Client: The target is the BON domain of the uncharacterized protein DR_0888 from Deinococcus radiodurans.

Target sequence: FGKSTADRVKDAFKANPVLAPLGLEVQESRGTVKVTGEVARQSQIGLINAVAGGINGVKNIDVSGVTVLQ

Starting nanobody, numbered sequentially along the chain: EVQLVESGGGVVQPGGSLRLSCAASGFTFSDYSMYWYRQAAGIERELIASIDSDGDTDYVKSVKGRFTISRDNSENTMYLQMNSLRAEDTGLYYCAKQPDVKGDSPNVWDLKNGYWGQGTLVTVSS

Modelled complex:
Amino acid sequence: FGKSTADRVKDAFKANPVLAPLGLEVQESRGTVKVTGEVARQSQIGLINAVAGGINGVKNIDVSGVTVLQ
Amino acid sequence: EVQLVESGGGVVQPGGSLRLSCAASGFTFSDYSMYWYRQAAGIERELIASIDSDGDTDYVKSVKGRFTISRDNSENTMYLQMNSLRAEDTGLYYCAKQPDVKGDSPNVWDLKNGYWGQGTLVTVSS
Repeated sequence: FGKSTADRVKDAFKANPVLAPLGLEVQESRGTVKVTGEVARQSQIGLINAVAGGINGVKNIDVSGVTVLQ
Repeated sequence: EVQLVESGGGVVQPGGSLRLSCAASGFTFSDYSMYWYRQAAGIERELIASIDSDGDTDYVKSVKGRFTISRDNSENTMYLQMNSLRAEDTGLYYCAKQPDVKGDSPNVWDLKNGYWGQGTLVTVSS
């Protein structure tokens, strides 16, 4: 078997030059991906959704644990 | 209803250029971030470029400097200018709209209402 959904999402964040430095934490259960950490601007929350949404098995994204600094 | 229609794909030689278009309808286009993804066979859809409602752009490393995302809010259309194309750029290209939030909870996003187009095929082959 391949990597877990959470691991594949985390790898996709690491491949994105905007998200990679942020060190975002990822957990997944039954297709809901929860992301925690900090971003520099509101548009980066949209980027988190967009990157994770491309990963097979992701049905919902919970960004309630992500804080926008500033 | 939300509709996204990609066009402009085709067959091109390495080093060539293509310009993709994404015609949008059914929502207030200027309020939303918009995205381009690509998907090679058997691989996940990779986000490659984004543009927010203010026109700020982000790119993945593999396309930065070669691809340019842009939008024309008066025409409800997003574009992807692809230059210096490589064989690894081959794939199905999708545009996508920023997902709507679920109910009154802006921190929970429902990807089942994420809106994908049908895709436009780009083939880079000599």

Consultant: All the structures and binding effects I describe are computed predictions, not laboratory measurements.

Client: The first trial is N107G/V108I, in CDR3. Binder N107 touches target V63 and S64, with a backbone hydrogen bond to V63, and V108 rests on target D62. Is this variant predicted to strengthen or weaken binding?

Consultant: It is predicted to strengthen it slightly, and both mutations are carried forward. G107 keeps the backbone bond while giving up the packing, and I108 still meets target D62. The asparagine side chain seems dispensable, though the contacts don't explain the gain.

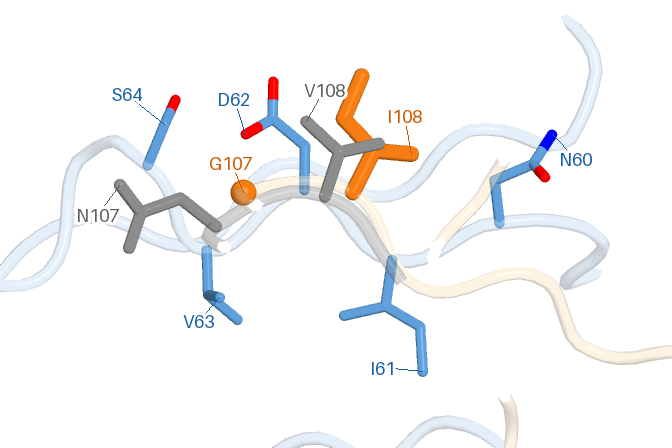
N107G/V108I beside target N60 to S64, with old side chains gray, new ones orange and target residues blue. Only one of the repeated predictions is pictured each time, with dashes for its possible hydrogen bonds; only those that persist from model to model count as bonds in the text.

Client: Next is K102D/L111V. Binder K102 touches target N60, while L111 lies against target G53, V58, K59 and I61 and bonds to the K59 backbone. Is this a poorer binder than the best design so far?

Consultant: No, it is predicted to be equivalent, and is not kept. The pose shifts and neither new residue holds a steady contact. Binder S105 gains a hydrogen bond to the target I61 backbone, perhaps offsetting some losses.

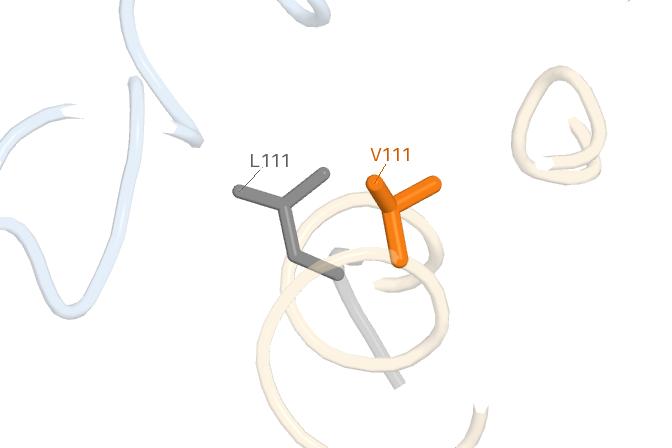
L111V, with the old binder laid onto the new pose and no target residue near enough to draw.

Client: Were those same two residues mutated as K102Y/L111Q, how would the binder fare?

Consultant: Likely on par, so nothing changes. Q111 loses contact and binder G107 and W109 lose their backbone bonds. However, Y102 reaches target I45 and V63, and binder D52 engages target R41 and S43, which may compensate.

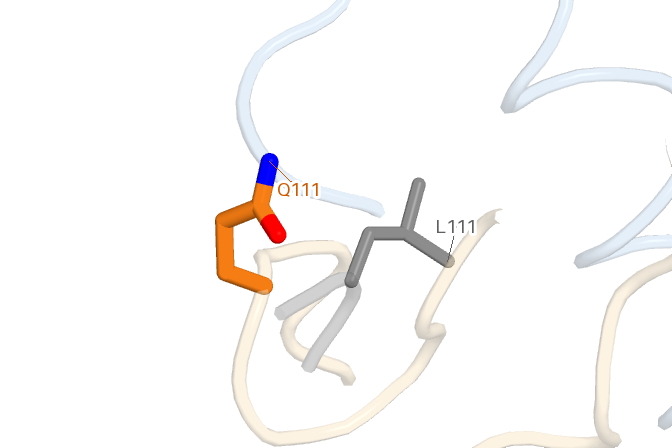
L111Q, with the old binder overlaid on the new pose and no target residue within drawing range.

Client: In D58F/D110S, binder D58 in CDR2 starts out grazing target V18 and L47, and D110 grazes target K59 and N60. Is binding predicted to strengthen or weaken?

Consultant: Neither; predicted binding stays about the same, and the pair is dropped. F58 covers target N16, P17, V18 and L47, and S110 hydrogen-bonds to target N60. Binder L111 loses some packing, possibly cancelling those gains.

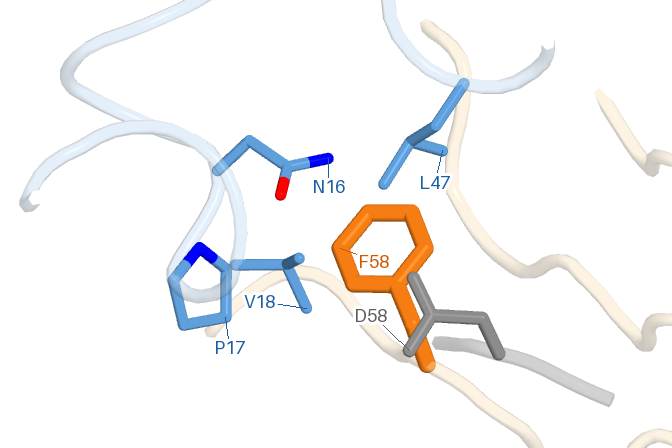
D58F with target N16, P17, V18 and L47.

Client: K102H/D110W replaces the lysine touching target N60 and the aspartate near target K59 and N60. Is this a poorer binder?

Consultant: Yes, it is predicted to be poorer, and is set aside. H102 has no stable contact, and W110 only brushes the target. Binder L111 loses its backbone bond to target K59 and nearby packing, so the pair may unsettle the loop without burying the new ring.

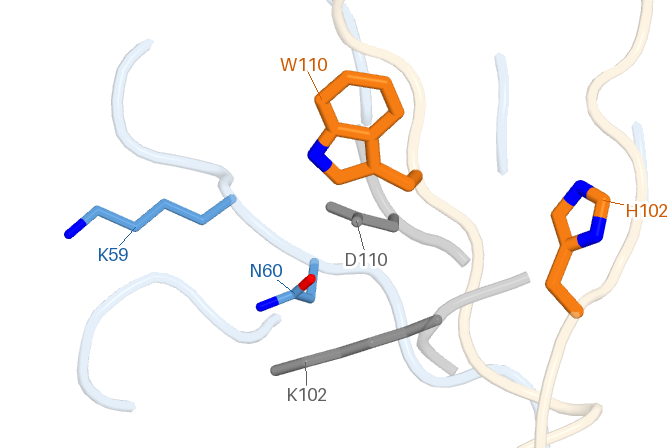
K102H/D110W with target K59 and N60.

Client: Binder I108 rests on target D62. How would I108R fare against the best design so far?

Consultant: Likely on par, so isoleucine stays. R108 leans on target D62 without forming a salt bridge. Placing opposite charges side by side apparently isn't enough here.

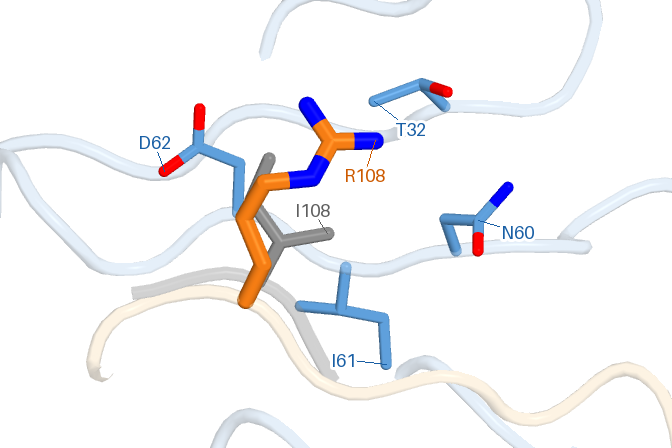
I108R with target T32, N60, I61 and D62.

Client: Now D58A/Q98L/W109L. Binder D58 grazes target V18 and L47, Q98 has no steady contact, and W109 touches target N49 and bonds to the I61 backbone. Is predicted binding stronger or weaker?

Consultant: It is predicted to be stronger, and all three are carried forward. A58 settles against target V18 and L47, L98 meets target A50, and L109 preserves the tryptophan's contacts. Replacing polar groups beside nonpolar target residues plausibly helps, but no single mutation can take the credit.

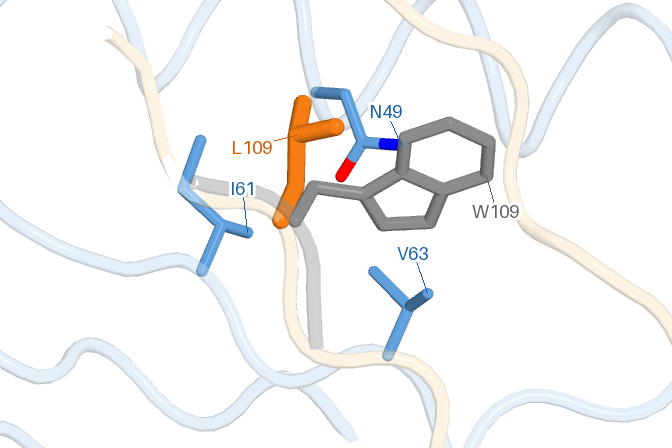
W109L with target N49, I61 and V63.

Client: Consider Y35I/I108N/D110Y. Binder Y35, in CDR1, hydrogen-bonds to the target G46 backbone and touches target A50. I108 contacts target N60 and D62, and D110 skims target K59 and N60. Is this a poorer binder?

Consultant: Yes, it is predicted to be far poorer, and is discarded. No reliable binding arrangement emerges, so there are no new contacts to read. Isoleucine lacks the tyrosine's hydroxyl and ring, a plausible cause, though the other mutations may contribute.

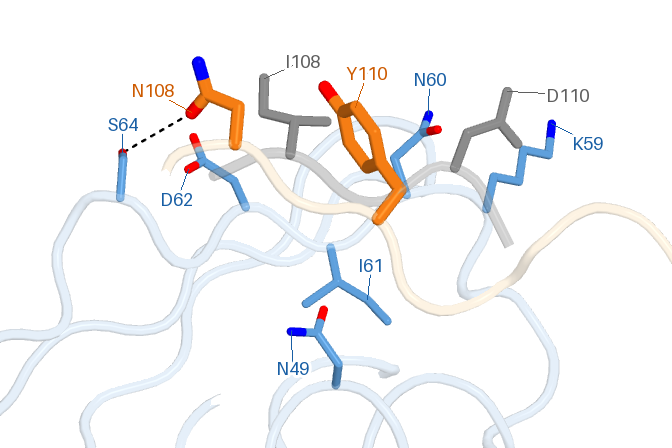
I108N/D110Y with target N49, K59 to D62, and S64.

Client: Binder L111 now sits against target G53, V58 and I61. How would L111V fare alone?

Consultant: Likely worse, so leucine stays. V111 touches target N49, G53 and I61 but not V58, and binder G107 loses its backbone bond to target V63. In this version of the loop, the shorter side chain may alter how the backbone sits.

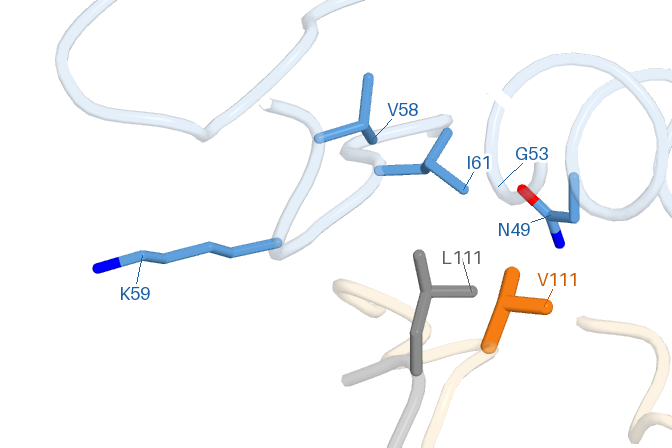
L111V with target N49, G53, V58, K59 and I61.

Client: In V101Y/G103P/G107N, binder V101 starts against target I45, G103 has no steady partner, and G107 bonds to the target V63 backbone. Is binding predicted to strengthen or weaken?

Consultant: Neither; predicted binding is about the same, and none is kept. Y101 hydrogen-bonds to target N49 and touches V63, P103 stays free, and N107 keeps the backbone bond while regaining its packing. Losses at binder D52 and A58 may balance these additions.

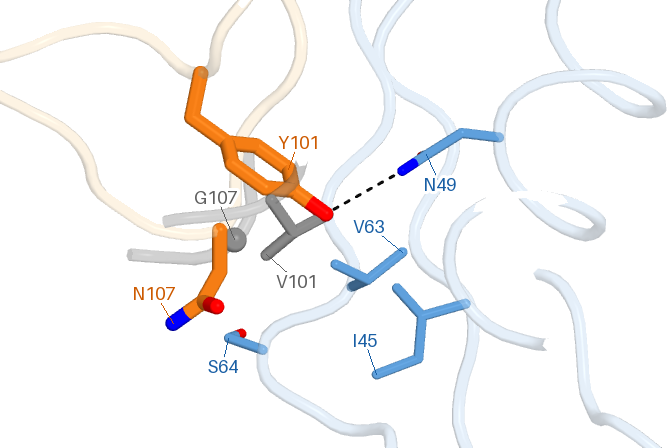
V101Y/G107N with target I45, N49, V63 and S64.

Client: D110P/L111V changes the aspartate skimming target K59 and N60 and the leucine against target G53, V58 and I61. Is this a poorer binder?

Consultant: Probably, though the prediction leaves some doubt, and the pair is not adopted. P110 remains marginal, while V111 keeps the leucine's partners and adds a backbone bond to target K59. Binder E44 and V60 lose packing against target R8 and A15, but the local contacts don't explain a decline.

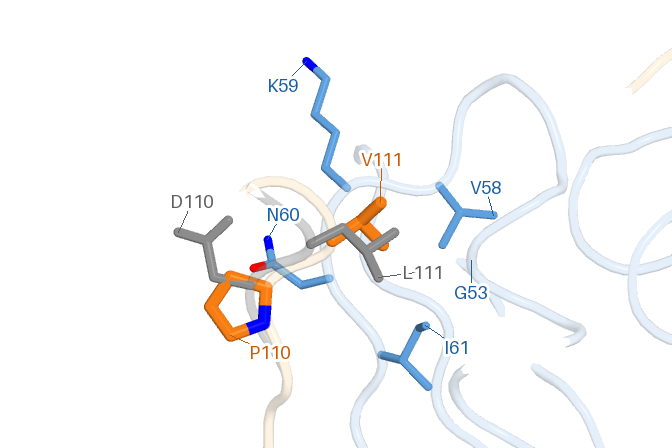
D110P/L111V with target G53 and V58 to I61.

Client: Neither binder K102 nor G114 has a steady target contact at this point. How would K102D/G114I fare?

Consultant: Likely far better, and both are carried forward. D102 still has no stable partner, I114 just reaches target G53, and binder L98 adds contact with target N49. That hardly explains so large a gain. Altered loop shape or charge might, but the two mutations' shares are unknown.

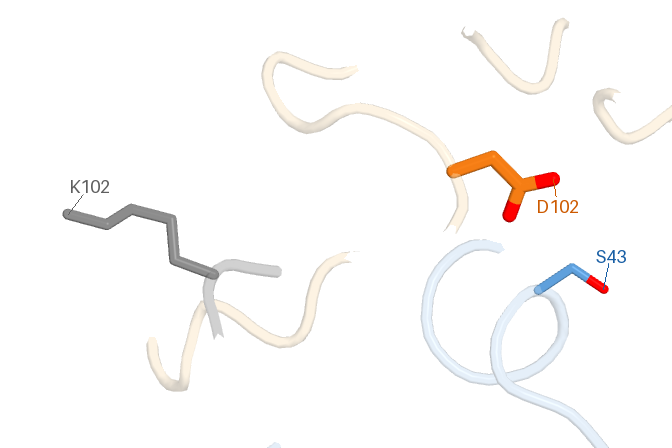
K102D near target S43, with the old binder laid onto the new pose.

Client: Binder S50, in CDR2, lightly touches target L47. Is S50A predicted to strengthen or weaken binding?

Consultant: Neither; predicted binding holds about level, so serine stays. The alanine makes the same glancing contact, suggesting that the hydroxyl matters little.

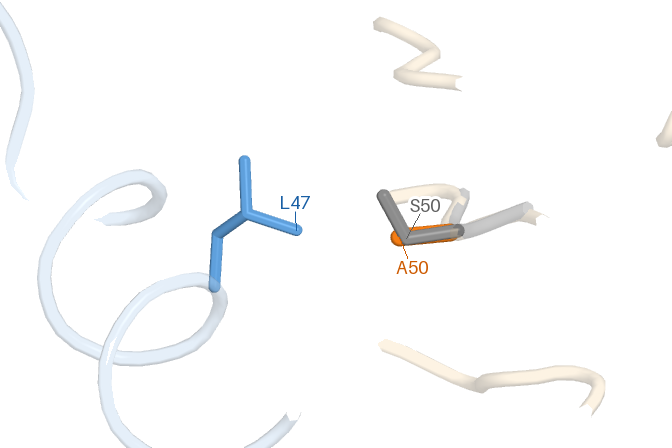
S50A with target L47.

Client: In the best design so far, L111 contacts target G53 and V58 through I61, with a backbone bond to K59. Is the L111V variant of this design a poorer binder?

Consultant: No, it is predicted to be better, and valine is carried forward. V111 retains target V58, K59, I61 and the backbone bond, while binder L98 gains contact with target G46. The same mutation is unfavorable without K102D/G114I, so that pair may position the loop where a shorter, branched side chain fits.

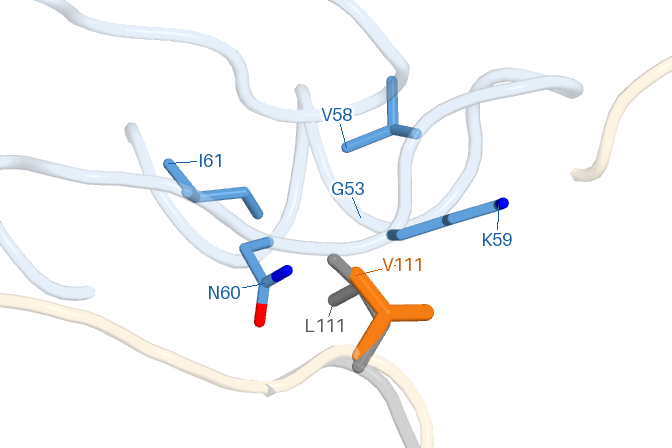
L111V with target G53, V58, K59, N60 and I61.

Client: Binder G107 now bonds to the backbones of target V63 and S64, while N113 has no steady contact. How would G107Y/N113D fare?

Consultant: Likely on par, and neither is kept. Y107 retains the bond to target V63 and rests against S64, and D113 stays unengaged. Glycine, asparagine and tyrosine can all make that bond, so position 107 seems to work mainly through its backbone.

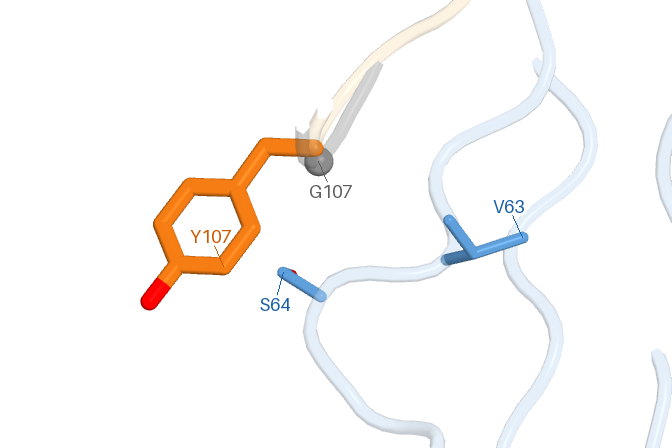
G107Y with target V63 and S64.

Client: Take D56K/A58W/Y59Q, in CDR2. Binder D56 forms a salt bridge with target R41, A58 touches target V18, and Y59 brushes target N16 and P17. Is predicted binding stronger or weaker?

Consultant: It is predicted to be weaker, so all three are dropped. K56 puts a positive charge beside target R41, W58 contacts target V18 and L47, and Q59 skims target P17. Binder R45 also loses its backbone bond to target G54. Charge repulsion is a likely contributor, though it isn't isolated.

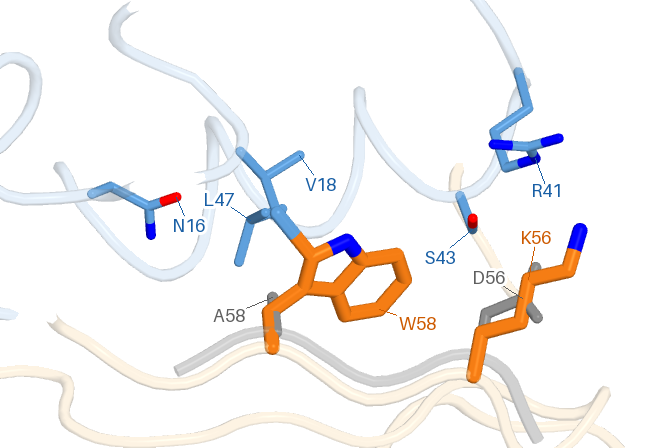
D56K/A58W with target N16, V18, R41, S43 and L47.

Client: A58L/Y59M again changes the alanine on target V18 and the tyrosine near target N16 and P17. Is this a poorer binder?

Consultant: Yes, it is predicted to be poorer, and is not kept. L58 still meets only target V18, and M59 grazes target P17. Binder Y35 loses its bond to target G46, and binder L47 leaves target A50. The pair may nudge the binder's face out of position on the helix.

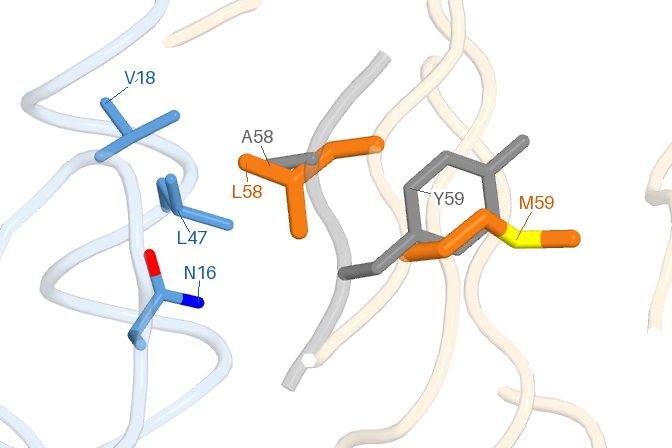
A58L/Y59M with target N16, V18 and L47.

Client: Binder D52 hydrogen-bonds to target S43, L98 lies against target G46, and S105 skims target Q42, I45 and V63. How would D52Q/L98E/S105F fare?

Consultant: Likely far worse, so none is adopted. Q52 touches target S43 without the hydrogen bond, E98 scarcely reaches target G46, and F105 finds no steady partner. Losing that bond and putting a charge beside a largely nonpolar helix surface could both be costly.

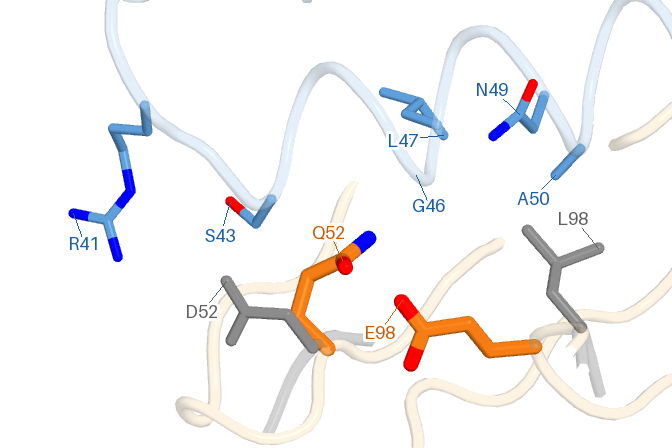
D52Q/L98E with target R41, S43, G46, L47, N49 and A50.

Client: Which design is best overall?

Consultant: The one carrying D58A/Q98L/K102D/N107G/V108I/W109L/L111V/G114I. It is predicted to bind far better than the starting nanobody, with a confidently modelled interface.

Its sequence: EVQLVESGGGVVQPGGSLRLSCAASGFTFSDYSMYWYRQAAGIERELIASIDSDGDTAYVKSVKGRFTISRDNSENTMYLQMNSLRAEDTGLYYCAKLPDVDGDSPGILDVKNIYWGQGTLVTVSS

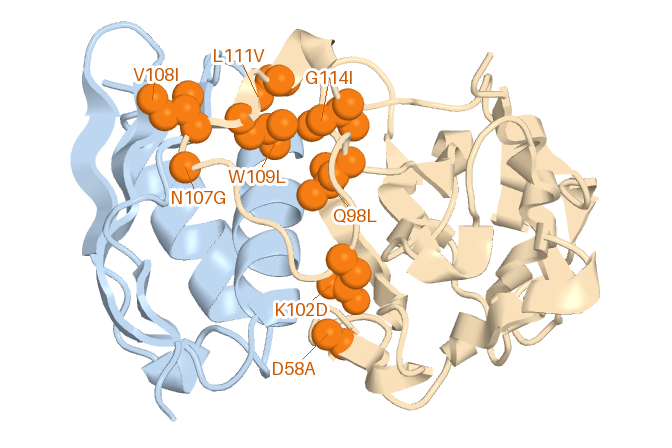
The whole final complex, with the target pale blue, the binder pale orange and side chains that differ from the start as orange spheres.

Client: What does this target want from a binder?

Consultant: The predictions favor covering the target helix around G46, A50 and G53 with aromatic and aliphatic side chains. Binder Y35 and Y37 add hydrogen bonds to its backbone, while binder L47, L98 and I114 supply nonpolar contact. In CDR3, positions 107, 109 and 111 bond backbone to backbone with target V63, I61 and K59. Position 107 tolerates varied side chains, leucine suffices at 109, and valine is favored at 111 only with D102 and I114 present.

Around the edges, the favored design has acidic E44 and D56 facing target R8 and R41, D52 bonding to target S43, and a small alanine at 58 against target V18.

The predictions argue against combinations that remove binder Y35, put a positive charge at 56, or put an acid at 98 while replacing D52, although each warning comes from several mutations made together. Variants with bulky residues at 58 or 110 bring no predicted gain, so added contact alone is a poor guide.